Client: What chemical problem does this site on bacterial acyl-[acyl-carrier-protein]--UDP-N-acetylglucosamine O-acyltransferase pose?

Consultant: It is mostly helical and crowded with arginines and lysines, with a few glutamates and leucines among them. A binder faces both charged tips and greasy side-chain stems. Every structure and binding effect here is computed, not measured.

Client: The target sequence is: MTRIDPKAVVDPSAELDEGVTVGPFTVIGPDVQVGAGTRVGPHVVINGPTRLGRNNRIHPFASIGDDPQDKKYAGEPTRLEIGDDNVIREYVTLNRGTPEAGGLTRLGDRNWIMAYSHVAHDCRLGNDITFANSASLAGHVDVEDHAILGGFALVHQFCRIGAYAFCGFGSVINRDVLPFTTVSGHMAQPHGINVVGLRRHGMGPERIRELKRAYRLIFKSGKRLDDALEELRLLGKENPDLEHLAAFIAASNRGILR

My starting design, an 87-residue minibinder, is: GGNSPEEIAKLDAMIKVLKKEYDKLLDQMLDIDDKLDAINRDVEAAGYESDEAKAKKKELKAKLAVLEAKANKPAAQMMMLDAMKMQ

In silico complex, binder last:
Amino acid sequence: MTRIDPKAVVDPSAELDEGVTVGPFTVIGPDVQVGAGTRVGPHVVINGPTRLGRNNRIHPFASIGDDPQDKKYAGEPTRLEIGDDNVIREYVTLNRGTPEAGGLTRLGDRNWIMAYSHVAHDCRLGNDITFANSASLAGHVDVEDHAILGGFALVHQFCRIGAYAFCGFGSVINRDVLPFTTVSGHMAQPHGINVVGLRRHGMGPERIRELKRAYRLIFKSGKRLDDALEELRLLGKENPDLEHLAAFIAASNRGILR
Amino acid sequence: GGNSPEEIAKLDAMIKVLKKEYDKLLDQMLDIDDKLDAINRDVEAAGYESDEAKAKKKELKAKLAVLEAKANKPAAQMMMLDAMKMQ
């Protein structure tokens, strides 16, 4: 049963699917779609164009789909897309994209975005990601599945955060963070493979050891990155984790943290 | 290239032998990395580095340098053999 509190203000053009709830003092603008079972709390603002999927939980004082924080933005109907089963905590800000970058900010499914976090324009987040309190992305940041950004982590624009990466509390990240690794510090430095996180996801000890071998090759061998990448491809034939690492490194425009 | 299937199979067999040698050395280096990481975590928690920790790290880094030097040859040989497969 869709239930809209009488004190909410919902634009007539907004499309609220079955089982959506909207709390008091929430404002939902035009060109907003909200998927079935999503619970929108009180004091939320959702601006369109925005698509919000099924069974999300939106906590009070979140700002969903506001304009990109870019002085060149001139009112274009750029978009925000959010998948299913996400939890968006208090005071989270998620901005729409910019025209120059294709007009889209996107979050996938089952993400946990804790209070005071920020997702700037044109970011692309996968699934099963955690932002601890006050983690913030500048524009054009990609975050792969299962990554964890610790509280107050700050990610510079155009950086990529690899799958299963763990970014430590208060880290400042100005280069790409490799999948499966832990980084911390200001400026962030790599601190090995995210063993704890990988074990929690059911990765066995032999797979973790292969990742440690790759990590040593990339970060501790003293080799030029191009040479390390070529060796990684040889050693990692038919190993999907190592193939993922190699592809990630090859695609890096910002360079990786070494 | 001009390599027959038999020549490719021979190169692959040689690479496999070198990989086993390389992996044994790499495992020893990983064990030392784990020990160094443990010492570094203790130093971080304490807020200073004792003379004992400095001496232990120096010993481990020296062992690591020896292993790295030993590993360079089989690593280079594997890369060369793999490149020959593509001629």
């Amino acid at each position: 049963m869709t239930r809209i509190d009488p004190k909410a203000v919902v634009d007539p053009s907004a499309e609220l699917d079955e089982g959506v709830t909207v709390g008091p003092f929430t404002v939902i603008g035009p060109d907003v779609q909200v998927g079935a079972g999503t619970r929108v709390g009180p004091h939320v603002v959702i601006n369109g164009p925005t698509r919000l999927g099924r069974n999300n939980r939106i906590h009070p004082f979140a700002s969903i789909g506001d304009d990109p924080q870019d002085k060149k933005y001139a009112g274009e109907p750029t978009r925000l897309e959010i998948g299913d089963d996400n939890v968006i905590r208090e005071y989270v800000t998620l901005n729409r994209g910019t025209p120059e970058a294709g007009g889209l900010t996107r979050l996938g499914d089952r993400n946990w975005i804790m209070a005071y976090s920020h997702v700037a324009h044109d970011c692309r987040l996968g699934n099963d990601i955690t932002f601890a309190n006050s983690a913030s992305l500048a524009g054009h940041v990609d975050v792969e599945d299962h990554a964890i950004l610790g509280g107050f982590a700050l990610v510079h624009q155009f950086c990529r955060i690899g799958a299963y990466a763990f970014c430590g509390f208060g880290s400042v990240i100005n280069r790409d963070v490799l999948p499966f690794t832990t980084v911390s510090g200001h400026m962030a430095q790599p601190h090995g493979i995210n063993v704890v996180g990988l074990r929690r996801h059911g990765m066995g000890p032999e797979r973790i050891r292969e990742l440690k071998r790759a990590y040593r090759l990339i970060f501790k061998s003293g080799k030029r990155l191009d040479d390390a990448l070529e060796e990684l491809r040889l050693l990692g034939k038919e190993n999907p984790d190592l193939e993922h690492l190699a592809a990630f490194i090859a695609a890096s425009n910002r360079g990786i943290l070494r | 290239g001009g390599n027959s299937p038999e020549e490719i199979a021979k190169l692959d067999a040689m690479i496999k032998v070198l990989k086993k040698e390389y992996d044994k050395l790499l495992d020893q280096m990983l064990d030392i990395d784990d020990k160094l990481d443990a010492i570094n975590r203790d130093v971080e928690a304490a807020g200073y580095e004792s003379d004992e920790a400095k001496a232990k790290k120096k010993e481990l880094k020296a062992k690591l340098a020896v292993l790295e030097a030993k590993a360079n040859k089989p690593a280079a040989q594997m890369m060369m053999l793999d490149a020959m497969k593509m001629q």

In the first step, does serine in place of the binder's Asp82 hurt or help?

Consultant: Neither, by prediction. Asp82, on the binder's second helix, rests against target Leu234 and forms a salt bridge with Lys237. Serine keeps only the leucine contact, so the bridge seems dispensable. The starting design remains the current lead.

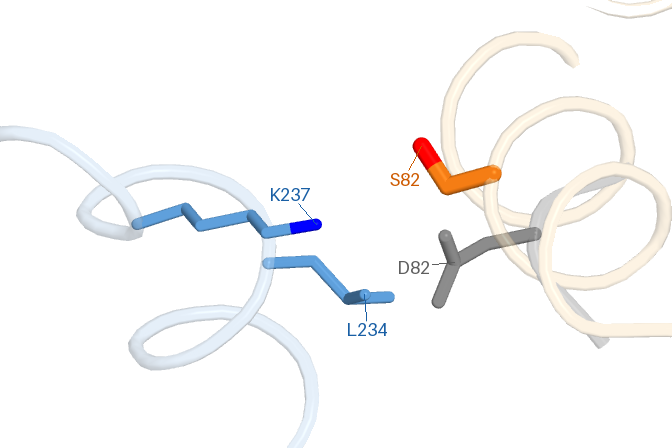
Serine in place of Asp82 near target Leu234 and Lys237, with the old side chain gray, the new one orange and target residues blue. The close-ups each come from a single predicted structure, whose polar contacts are dashed; the discussion ignores those that don't recur across predictions.

Client: With tryptophan in place of Tyr22, on our first helix, does binding drop?

Consultant: No, predicted binding holds steady. Tyrosine hydrogen-bonds to target Glu231, whereas tryptophan leans on Leu235. That may be an even trade, and Tyr22 stays.

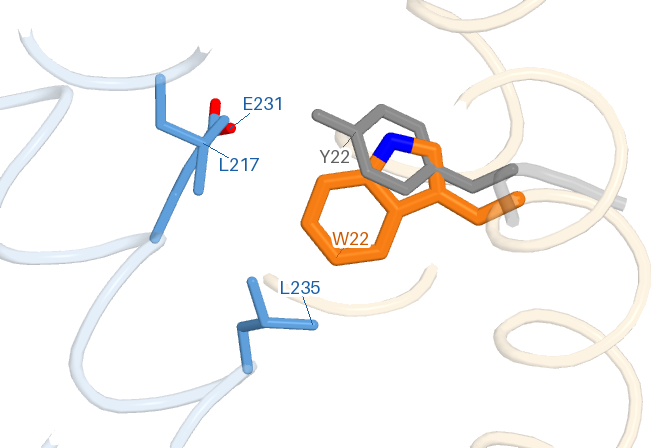
Tryptophan in place of Tyr22, with target Leu217, Glu231 and Leu235.

Client: Would glutamate in place of Met29 outcompete the current lead?

Consultant: Plausibly not; the predictions look evenly matched. This first-helix methionine lies against target Arg216. Glutamate forms salt bridges with Arg216 and Lys212, but the binder also sits differently, so this is no simple swap of contacts. Met29 stays.

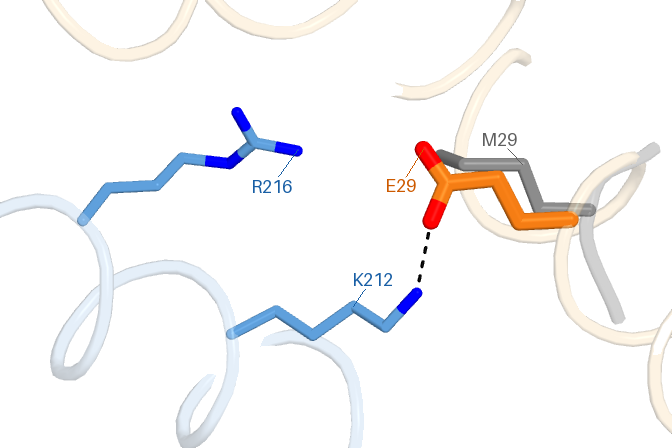
Glutamate in place of Met29 near target Lys212 and Arg216, with the old binder overlaid on the new pose.

Client: True or false: phenylalanine in place of Leu64 weakens binding.

Consultant: True, it is predicted to weaken. Leu64 reaches from the second helix to touch target Arg216. The variant has no reliable bound arrangement, so crowding by the ring is only a guess. Leucine stays.

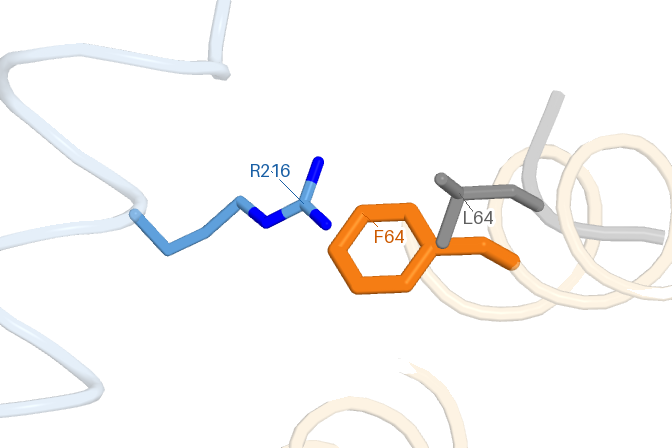
Phenylalanine in place of Leu64, with target Arg216.

Client: Is it correct that lysine in place of Leu30 outperforms the current lead?

Consultant: Incorrect; it is predicted to underperform and is dropped. Leu30, on the first helix, nestles among target Arg209, Lys212, Arg213 and Arg216. The lysine variant cannot be placed with confidence, but another positive charge there would plausibly be repelled.

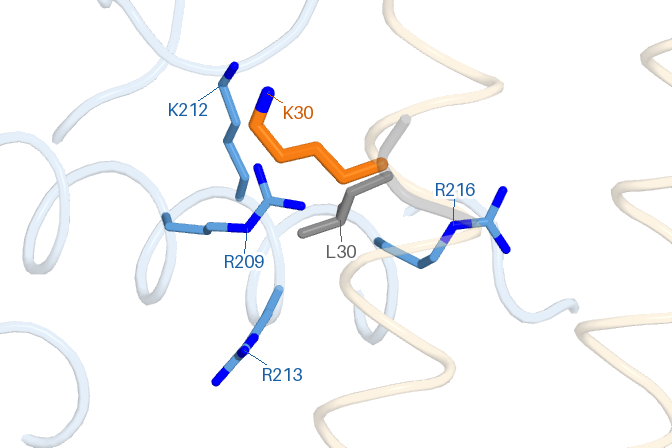
Lysine in place of Leu30, overlaid on the earlier pose, with target Arg209, Lys212, Arg213 and Arg216.

Client: Which way does affinity move with valine in place of Leu30 plus glycine in place of Ala75?

Consultant: Sharply upward in the prediction, and this becomes the current lead. Valine touches only target Lys212 and Arg216. Ala75, on the second helix, grazes Lys223 and Glu231, while glycine makes no lasting contact. Binder Asp27 and Asp33 also lose bridges to Arg209 and Lys220, respectively. Smaller side chains may let the helices settle better, but the contacts don't explain the gain, and neither replacement can be credited alone.

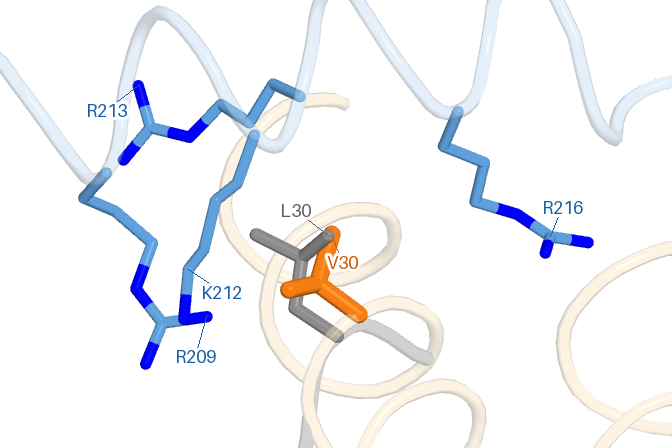
Valine in place of Leu30, with target Arg209, Lys212, Arg213 and Arg216.

Client: Does tyrosine in place of Asp27 help or hurt?

Consultant: Neither, as modelled. Asp27, on the first helix, touches target Arg209 and pairs with Arg213. Tyrosine gives up the salt bridge but lies against both arginines and Glu210, which may compensate. Asp27 stays.

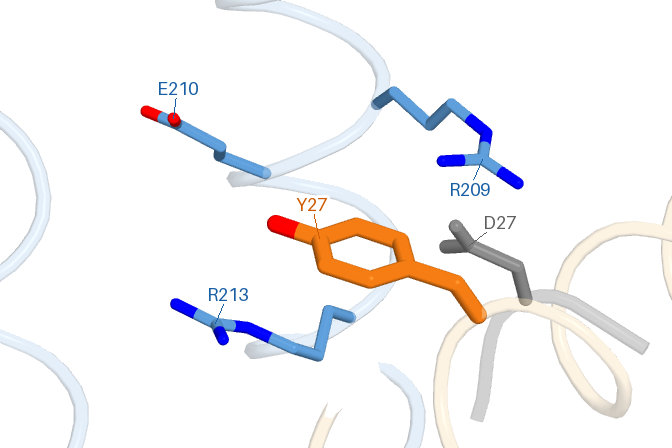
Tyrosine in place of Asp27, with target Arg209, Glu210 and Arg213.

Client: Judge glutamine in place of Val30: does binding drop?

Consultant: Yes, predicted binding drops steeply, so valine stays. Glutamine touches target Arg209, Lys212 and Arg213 and hydrogen-bonds to the Arg213 backbone. However, valine's contact with Arg216 goes, as does binder Met78's with Leu235. Together with the lysine result, this suggests that the spot suits a nonpolar side chain better than a long polar one.

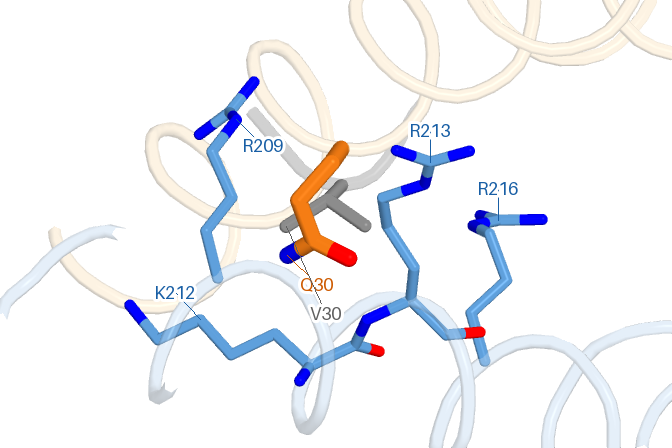
Glutamine in place of Val30, with target Arg209, Lys212, Arg213 and Arg216.

Client: Would arginine in place of Asp27 beat the current lead?

Consultant: No, it is expected to lose by a wide margin and is set aside. It puts positive charge beside target Arg209 and Arg213, and the bridges to Arg213 from both Asp27 and binder Asp23 disappear. Since neutral tyrosine is tolerated, repulsion is a likelier cause than losing the acid.

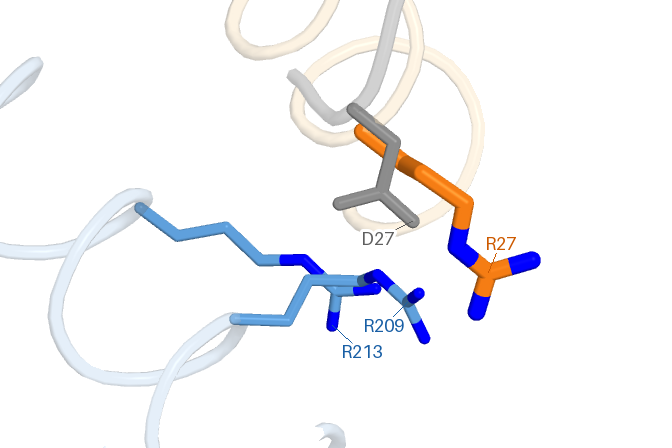
Arginine in place of Asp27, with target Arg209 and Arg213.

Client: True or false: valine in place of Met79 makes a weaker binder.

Consultant: False; it is predicted to bind more strongly and becomes the current lead. Both side chains sit on the second helix against target Glu230 and Glu231, so local contacts explain little. Elsewhere, binder Lys19 hydrogen-bonds to the Leu235 backbone and no longer sits close to Arg213, while Asp27 regains its bridge to Arg209. The shorter side chain may allow better seating overall.

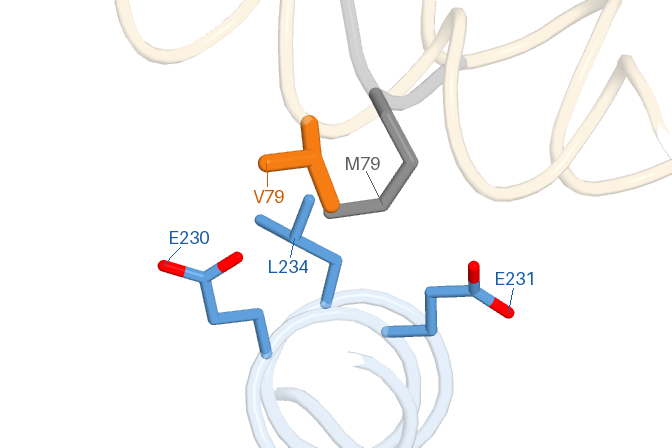
Valine in place of Met79, with target Glu230, Glu231 and Leu234.

Client: Is it correct that glutamate in place of Asp33 does better than the current lead?

Consultant: Incorrect; predicted binding is weaker, so aspartate stays. In the current lead, this first-helix acid bridges both target Arg216 and Lys220. Glutamate keeps only Arg216, and binder Leu26 loses touch with that arginine. The charge is unchanged, so the extra length probably spoils the fit.

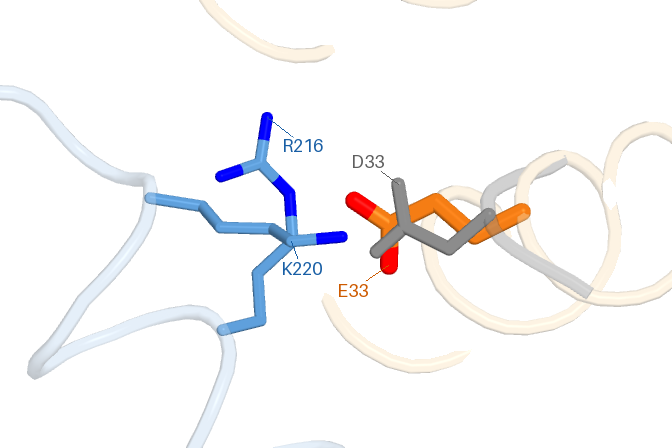
Glutamate in place of Asp33, with target Arg216 and Lys220.

Client: Where does affinity go with aspartate in place of Glu68?

Consultant: Nowhere; the prediction stays put. Glu68 reaches from the second helix to pair with target Arg216, while the shorter aspartate only brushes Arg216 and Ser221. That bridge appears to add little, perhaps because Asp33 already partners the arginine. Glu68 stays.

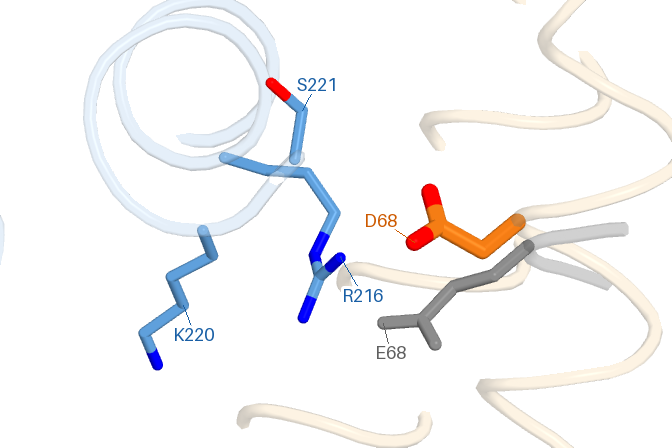
Aspartate in place of Glu68, with target Arg216, Lys220 and Ser221.

Client: Does glutamine in place of Met29, together with arginine in place of Asp82, hurt or help?

Consultant: It hurts badly in the prediction, and neither is kept. Both positions retain their packing, while Gln29 adds a hydrogen bond to target Arg216 and Arg82 a bridge to Glu230. But binder Met78 loses contact with Leu234 and Leu235, and Tyr22 stops pressing on Glu231. Those losses may outweigh the new bonds, though the blame cannot be divided between the replacements.

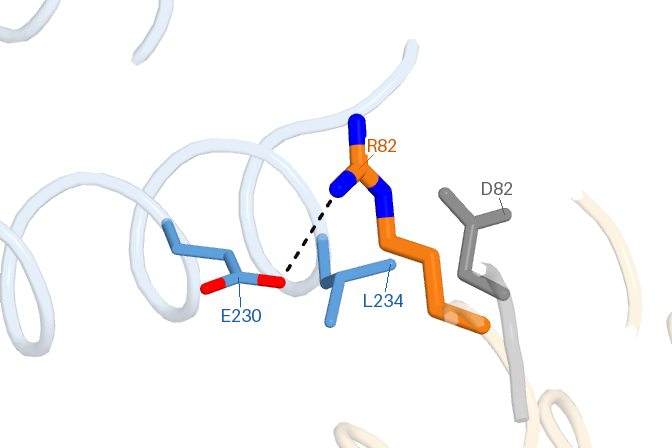
Arginine in place of Asp82, with target Glu230 and Leu234.

Client: With valine in place of Asp23, does binding fall?

Consultant: No, predicted binding climbs, and the replacement is kept. This first-helix position trades a salt bridge with target Arg213 for packing against it. Asp27 still pairs with that arginine, so nonpolar cover may be worth more than a second acid.

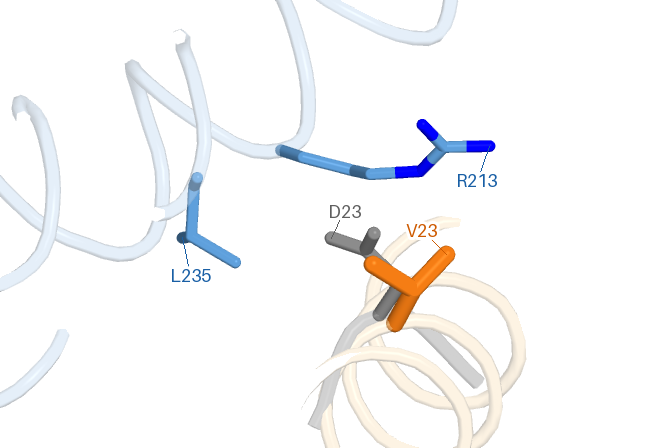
Valine in place of Asp23, with target Arg213 and Leu235.

Client: Which design comes out best overall?

Consultant: That one, carrying Val23, Val30, Gly75 and Val79. It is predicted to bind far better than the start, with a confidently modelled interface.

Its sequence is: GGNSPEEIAKLDAMIKVLKKEYVKLLDQMVDIDDKLDAINRDVEAAGYESDEAKAKKKELKAKLAVLEAKANKPGAQMVMLDAMKMQ

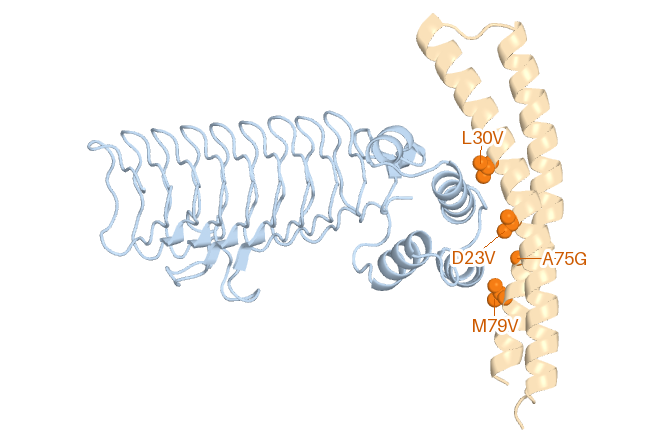
The final complex, with the target pale blue, the binder pale orange and side chains that differ from the start as orange spheres.

Client: So what does this target want from a binder?

Consultant: The predictions favor nonpolar packing along its basic helix, with acids meeting the charged tips. Binder Val23, Leu26, Met29, Val30 and Leu64 cover target Lys212, Arg213 and Arg216. Binder Asp27, Asp31, Asp33 and Asp34 supply salt bridges, with the shorter acid preferred at 33. Around target Glu231 and Leu235, the predictions favor an aromatic at binder position 22, compact valine at 79, and keeping Met78 in contact.

They argue against positive charge at binder positions 27 and 30, glutamine at 30, phenylalanine at 64, and Gln29 combined with Arg82. An extra salt bridge or hydrogen bond is no guarantee of better predicted binding, especially when packing is lost elsewhere.